Biochemist: What stands out on this target, a phage minor tail protein, is a tryptophan in a loop, the first of two in a row, with arginines close by in the fold. The binder is a nanobody, and both chains are numbered sequentially from their first residue.
Target, minor tail protein: MMNEFVWKLEVEYPEGPNYAPPNWEPDDEYIDRFGTDQFWWPTVRRCYLSRSAAVNRANLLESYGARVRLFRSQPLTFEERNFQHTYPPLRSLPGGAE
Starting nanobody: QVQLQESGGGLVQAGGSLRLSCAASGTILEDNTSGWYRQAPGKEREFVATIITASATNYADSVKGRFTISRDNAKNTVYLQMNSLKPEDTAVYYCAVLDDDGEPELYWGQGTQVTVSS

Structure prediction before any mutation:
Amino acid sequence: MMNEFVWKLEVEYPEGPNYAPPNWEPDDEYIDRFGTDQFWWPTVRRCYLSRSAAVNRANLLESYGARVRLFRSQPLTFEERNFQHTYPPLRSLPGGAE
Amino acid sequence: QVQLQESGGGLVQAGGSLRLSCAASGTILEDNTSGWYRQAPGKEREFVATIITASATNYADSVKGRFTISRDNAKNTVYLQMNSLKPEDTAVYYCAVLDDDGEPELYWGQGTQVTVSS
Repeated sequence: MMNEFVWKLEVEYPEGPNYAPPNWEPDDEYIDRFGTDQFWWPTVRRCYLSRSAAVNRANLLESYGARVRLFRSQPLTFEERNFQHTYPPLRSLPGGAE
Repeated sequence: QVQLQESGGGLVQAGGSLRLSCAASGTILEDNTSGWYRQAPGKEREFVATIITASATNYADSVKGRFTISRDNAKNTVYLQMNSLKPEDTAVYYCAVLDDDGEPELYWGQGTQVTVSS
């Protein structure tokens, strides 16, 4: 059984309103898609399921001037939790299989 | 498809407060940067605030200390708490959400009017 991990980023952003990376300029496609000429930082998920996804996002953020730290979780473990089932099993519904 | 529904605008006396809400569907705000812009008559749309993560927010200098952006992930809603309102805050306020699961796109709401009278 393989150990599973998740990865997270901690990001330190440059301060100030209306920040844009040095020499960053929106092209016409950006303005059309975003409806603004202001730089918007790419999103950062709470966690990533692969190291390569986390590193690709970290590299993108650093290319815009952020500083990024990469973290890996301890091996994941899962405990079964009960929940209230709203629907009956599909075993014997009228008009269904069997 | 992403849909944003703003609410909470209206007429308020100077020094008063309003809270704007932006409920999103078709996207998860917790995973995406969201923000507020405003446009006064005859002016260009201007940045007000963004929330990037739960603890990372940015504000325009003109609203810093008076406005607070926040997010309720369970309701998939972003808020703008506006305190100590001034007549120069009069504008249409727009919610915006970045969705970059694929090609990055910024989605805009239809706007809500805020009018601050002296």

Structural biologist: That tryptophan is W40 of the target. In the starting model, the binder's T33, Y37, T50, A96, L98 and L106 all pack against it. Around that patch, binder acids pair with target arginines: E30 with R46, D31 and D101 with R45, D100 with R57, and E103 with R33. Structures and outcomes here are all computed, none measured, so whether any of these designs really binds is unknown.

Biochemist: Take G35W first, in CDR1. G35 only grazes the target's W40. Which better describes the variant, a stronger predicted binder than the incumbent, here the starting design, or a weaker one?

Structural biologist: A weaker one, by prediction, so the starting design remains the incumbent. The model gives W35 no reliable placement, so there are no new contacts to read. My inference is that a large indole doesn't fit where glycine had no side chain at all.

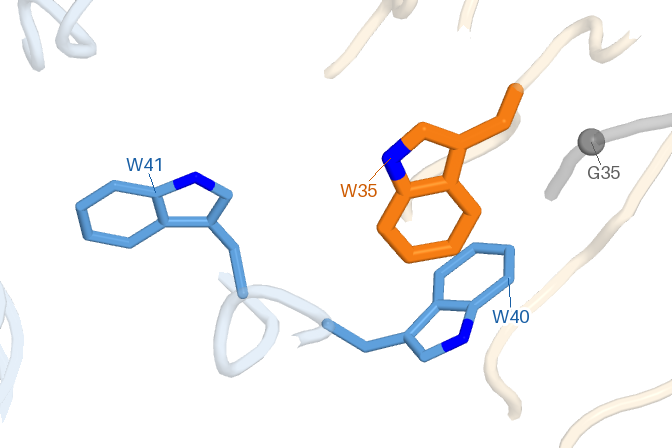
Close-up of G35W with the target's W40 and W41; the old side chain is gray, the new one orange and the target's residues blue. Only one of the repeated predictions is pictured each time, with dashes for its possible hydrogen bonds; some don't hold up in repeat predictions, and the text doesn't count them.

Biochemist: Next is D99S, in CDR3. D99 has no steady contact with the target. Does the variant show enhanced predicted affinity over the incumbent?

Structural biologist: No, it's comparable, and the incumbent stays. S99 just brushes the target's T43. Nearby, the D100 side chain loses its H-bond to the backbone of T43 while the D100 backbone gains one to R45, and D101 loses its salt bridge with R45. D99 wasn't holding anything directly, which probably explains why replacing it costs so little.

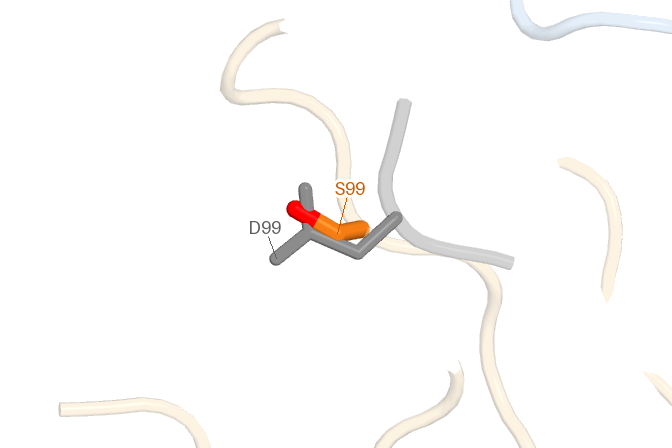
Close-up of D99S, where no target residue is close enough to be drawn.

Biochemist: Assume T50S is introduced in CDR2, where T50 packs on W40. Is binding predicted to drop?

Structural biologist: No, it's predicted to stay level, and the incumbent is unchanged. S50 still packs on W40. Among the framework residues, Y37 now also packs on the target's T36, F47 on W40 and K64 on N18. Serine is threonine without a methyl group, so a small effect is plausible.

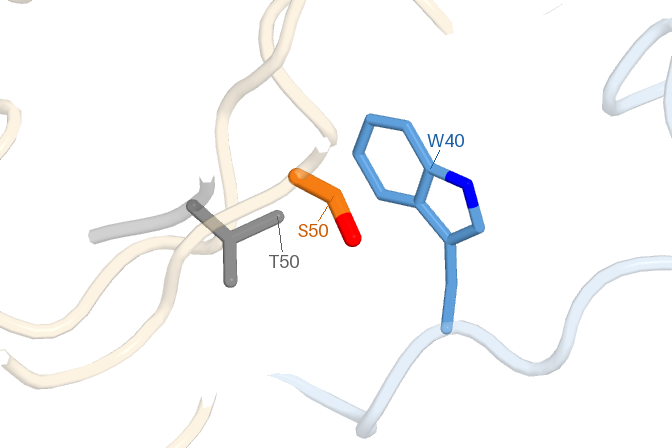
Close-up of T50S with the target's W40.

Biochemist: A96Y puts a large aromatic at the start of CDR3, where A96 packs on W40. How would you characterise its predicted impact on the bound state?

Structural biologist: The bound state is predicted to be destabilised, so the mutation isn't carried forward. Y96 has no trustworthy position in the model. Alanine is already against W40, and the likely problem is that tyrosine is too big for the same space.

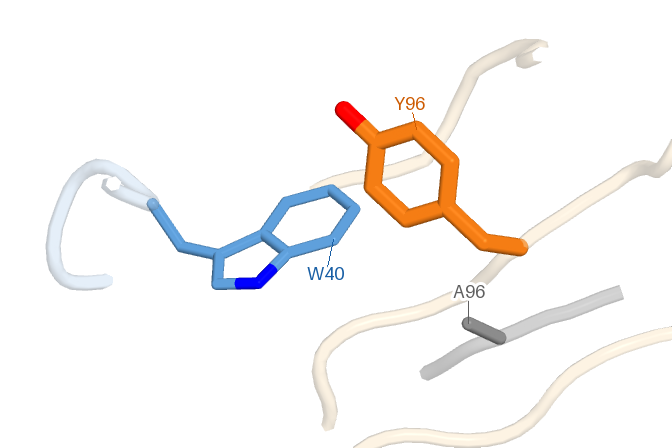
Close-up of A96Y with the target's W40.

Biochemist: D100Y removes a busy acid from CDR3. The D100 side chain H-bonds to T43, both side chain and backbone, packs on it, and forms a salt bridge with R57. Is the variant a stronger predicted binder than the incumbent, or a weaker one?

Structural biologist: Neither; it's predicted to bind equivalently, and the incumbent stays. Y100 packs on the target's P42, and its backbone H-bonds to T43 and R57. In CDR1, I28 now packs on R46 and D31 on V44 and R45, while L98 lets go of T43. Aromatic packing may be making up for the lost charge.

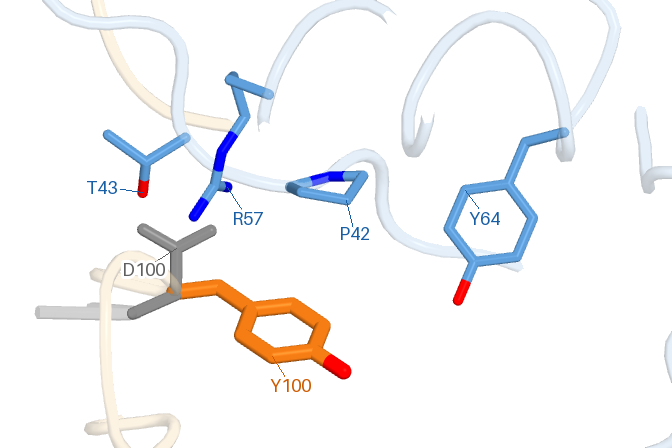
Close-up of D100Y with the target's P42, T43, R57 and Y64.

Biochemist: Now T53D, in CDR2. T53 makes no steady contact with the target. Does the mutation enhance predicted affinity?

Structural biologist: Yes, it's predicted to be enhanced, so T53D becomes the incumbent. D53 H-bonds to the target's Y13, a contact threonine didn't make. A charged, polar side chain facing a tyrosine hydroxyl is a reasonable explanation.

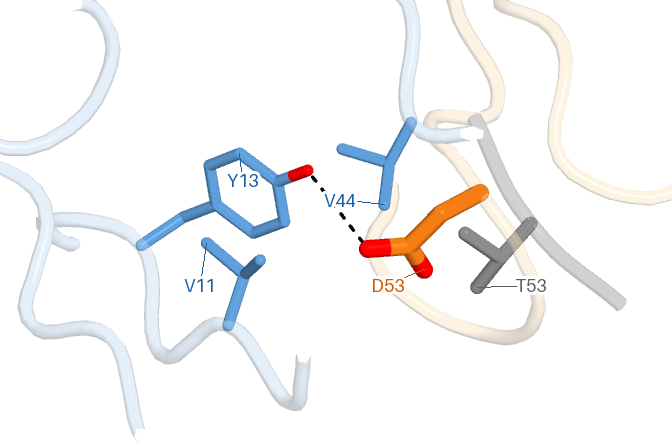
Close-up of T53D with the target's V11, Y13 and V44.

Biochemist: On that background, assume I28L is introduced in CDR1. I28 has no steady contact with the target. Is binding predicted to drop?

Structural biologist: No, it's predicted to stay level, and the T53D design remains the incumbent. L28 has no steady contact either. One greasy side chain replaces another of the same size, away from the main contacts, so little should change.

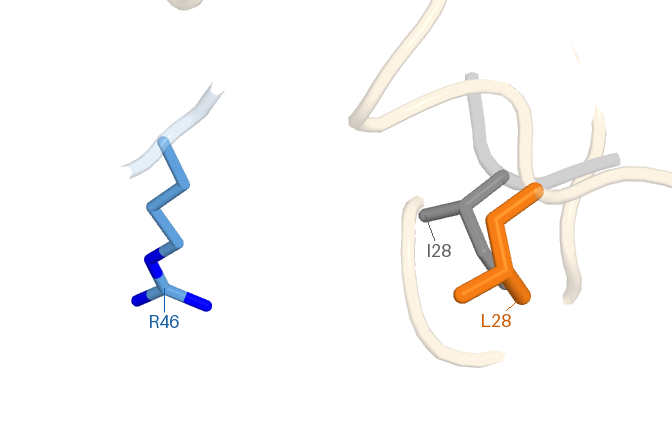
Close-up of I28L with the target's R46.

Biochemist: L98Y goes to the middle of the site. In the incumbent, L98 in CDR3 packs on F34, W40, P42 and T43. What is the predicted effect on the bound state?

Structural biologist: The bound state is predicted to be stabilised, and the incumbent now carries T53D and L98Y. Y98 itself packs on fewer residues, F34 and W40. Elsewhere, D31 packs on V44 and R45 and its side chain H-bonds to the backbone of R46, while Y37 loses its H-bond to W40 and D61 its packing on P17. Tyrosine brings both a ring and a polar hydroxyl to this patch, but the contacts only partly explain the gain.

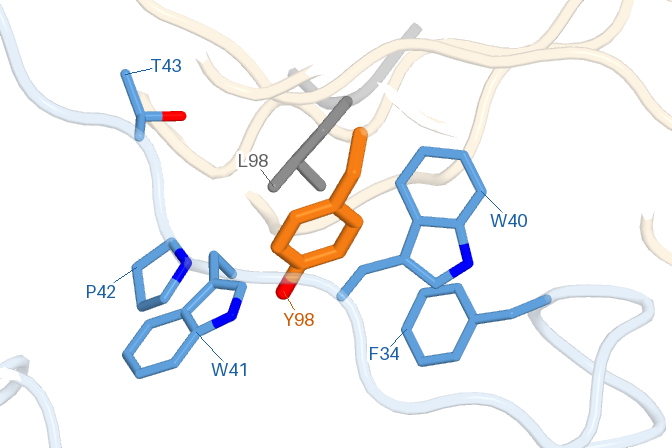
Close-up of L98Y with the target's F34, W40, W41, P42 and T43.

Biochemist: N58L swaps an amide for a hydrocarbon in CDR2. N58 only skims the target's P17. Would you expect a stronger binder than the incumbent, or a weaker one?

Structural biologist: A much weaker one, by prediction, so the incumbent holds. L58 isn't placed with any confidence. Losing a polar side chain here may matter, but with no dependable contacts that's only a guess.

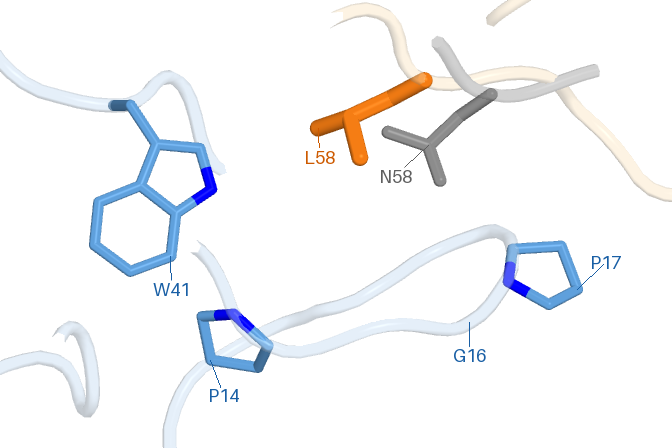
Close-up of N58L with the target's P14, G16, P17 and W41.

Biochemist: D101L, in CDR3, removes an acid that packs on R45 and forms a salt bridge with it. Is predicted affinity enhanced over the incumbent?

Structural biologist: No, it's diminished, and the incumbent stays. L101 still packs on R45 and also reaches T43, but it can't form the salt bridge. Trading a negative charge for a neutral side chain beside an arginine is the likely cost.

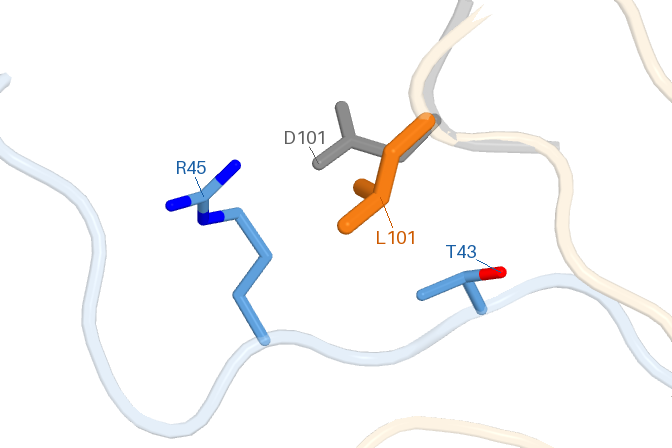
Close-up of D101L with the target's T43 and R45.

Biochemist: Assume T33N is introduced in CDR1, where T33 packs on W40. Is binding predicted to drop?

Structural biologist: No, it's predicted to rise, and by a large margin. The incumbent now carries T53D, L98Y and T33N. N33 packs on W40 and T43, and its side chain H-bonds to the backbone of W41. Around it, D31 gains a salt bridge with R46, and Y37 packs on Q38 and H-bonds to W40; in exchange, D31 gives up its contacts with V44 and N32 its H-bond to T43. Asparagine's compact amide can reach a backbone partner that threonine didn't, which probably helps.

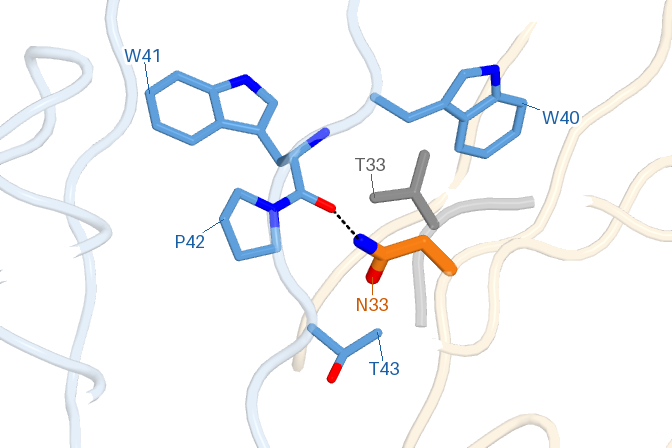
Close-up of T33N with the target's W40, W41, P42 and T43.

Biochemist: Y98F takes only the hydroxyl off the CDR3 tyrosine, which packs on W40 in the incumbent. How is the bound state predicted to respond?

Structural biologist: It's strongly destabilised in the prediction, and Y98 is kept. Yet F98 packs on both W40 and W41, F47 gains packing on N18, and the N58 side chain H-bonds to the backbone of G16. The contacts don't explain the loss. It does suggest that the hydroxyl matters, though the incumbent shows no H-bond from Y98 to the target.

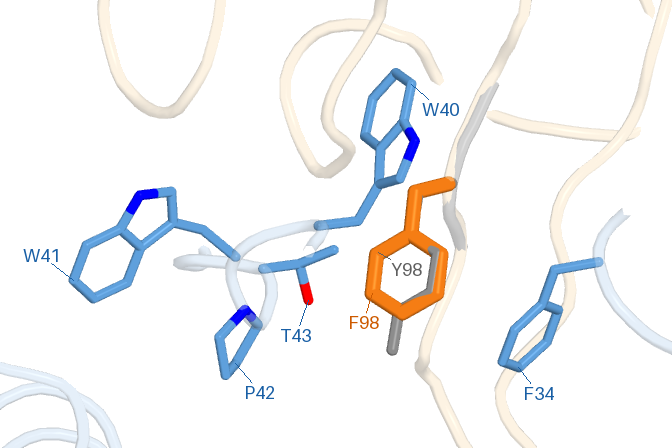
Close-up of Y98F with the target's F34, W40, W41, P42 and T43.

Biochemist: L106I is a subtle change near the end of CDR3. L106 packs on F34 and W40. Is this variant a stronger predicted binder than the incumbent, or a weaker one?

Structural biologist: A far weaker one, by prediction, so the incumbent stands. I106 packs on R33 and F34 and loses W40. Y98 picks up F34, but N32 and N33 both lose T43, and Y37 loses its H-bond to Q38. Isoleucine is the same size but branches differently, and that shape seems to suit W40 less well.

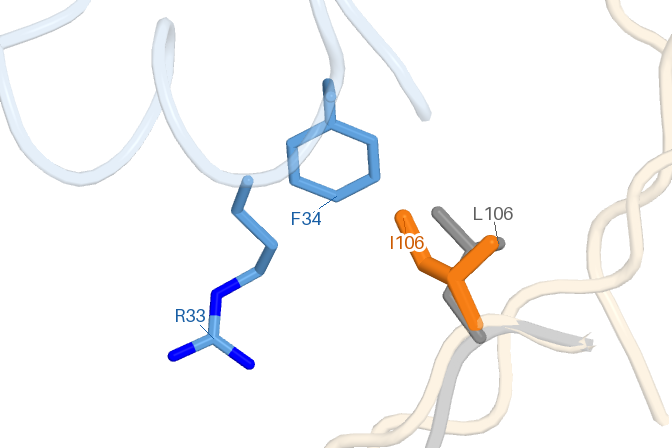
Close-up of L106I with the target's R33 and F34, the old binder laid onto the new pose.

Biochemist: Back to CDR1 with N33W. N33 packs on W40 and T43 and H-bonds through its side chain to the backbone of W41. Does tryptophan enhance predicted affinity over the incumbent?

Structural biologist: No, it's severely diminished, and N33 remains. The model can't settle on a position for W33. Excess bulk is the likely trouble in a spot that a compact side chain fills.

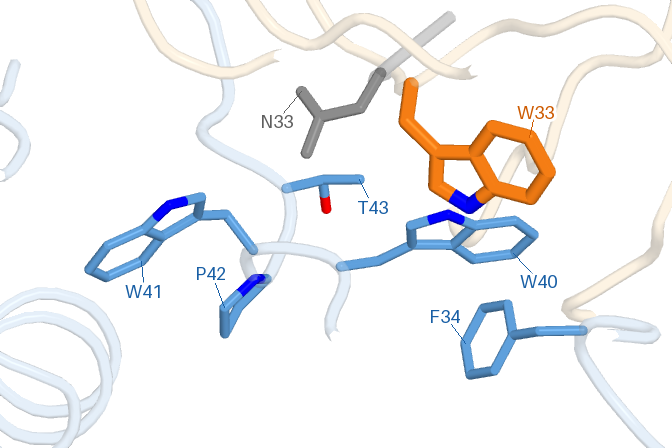
Close-up of N33W with the target's F34, W40, W41, P42 and T43.

Biochemist: Assume S34L is introduced next door, where S34 just touches W40. Is binding predicted to drop?

Structural biologist: Yes, it's predicted to drop, and the incumbent is unchanged. L34 touches W40 as lightly as serine did, but the whole pose shifts. Y37 moves onto F34 and loses its H-bond to Q38, I28 packs on R46, and N32 and N33 lose T43. The larger, greasy side chain probably disturbs its neighbours more than it affects its own contact.

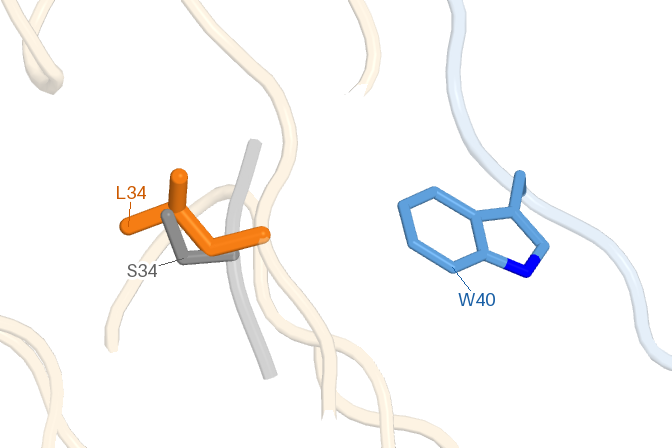
Close-up of S34L with the target's W40.

Biochemist: N33K puts a positive charge where N33 packs on W40 and T43 and H-bonds to the backbone of W41. What is the predicted impact on the bound state?

Structural biologist: The bound state is predicted to be strongly destabilised, so N33 stays. The K33 side chain H-bonds to the backbone of F39 instead and still packs on W40. D31, N32 and Y37 each gain an H-bond, but D53 loses Y13 and V44. A positive charge is probably unwelcome on a surface this rich in arginine.

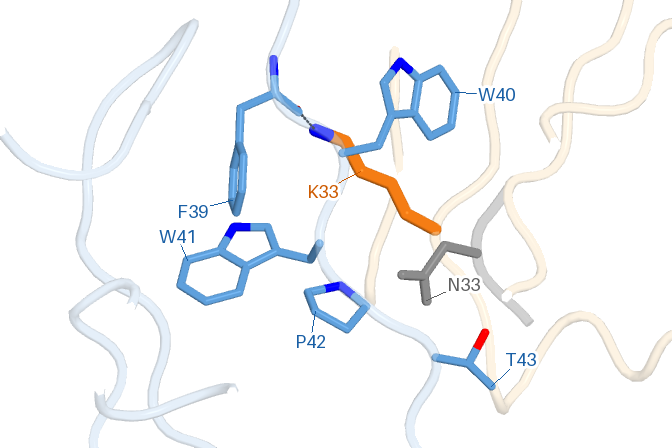
Close-up of N33K with the target's F39, W40, W41, P42 and T43.

Biochemist: So which design is the overall best?

Structural biologist: The one carrying T33N, T53D and L98Y, which is predicted to bind far better than the starting nanobody.
Final nanobody: QVQLQESGGGLVQAGGSLRLSCAASGTILEDNNSGWYRQAPGKEREFVATIIDASATNYADSVKGRFTISRDNAKNTVYLQMNSLKPEDTAVYYCAVYDDDGEPELYWGQGTQVTVSS

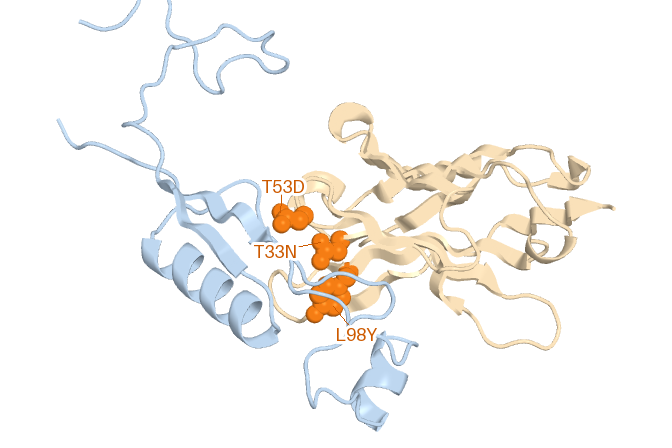
The whole final complex, target pale blue and binder pale orange, with the side chains that differ from the start as orange spheres.

Biochemist: What does this target want from a binder, then?

Structural biologist: The predictions favor a closely fitted patch around the target's W40, ringed by acids. Position 33 wants a small, neutral, polar side chain: asparagine beats threonine, while tryptophan and lysine both fare far worse. Position 98 favors tyrosine over leucine and over phenylalanine, so a ring without the hydroxyl isn't enough. Position 106 wants leucine rather than isoleucine.

Biochemist: And the charges?

Structural biologist: At 53, aspartate suits Y13. At 101, aspartate beats leucine beside R45, although D99S loses that salt bridge in the model without a predicted penalty, so the pairing may not be the whole story. Position 100 accepts aspartate or tyrosine. E30, D31 and E105 pair with R46, R45 and R33 in the final model, but no substitution tests them.

Biochemist: What should a designer avoid?

Structural biologist: Bulk at 35 and 96, where glycine and alanine are favored over large aromatics, and leucine at 34 and 58, where serine and asparagine do better. Positions 28, 50 and 99 tolerate the one conservative or small replacement tried at each, so they look like poor places to seek large gains.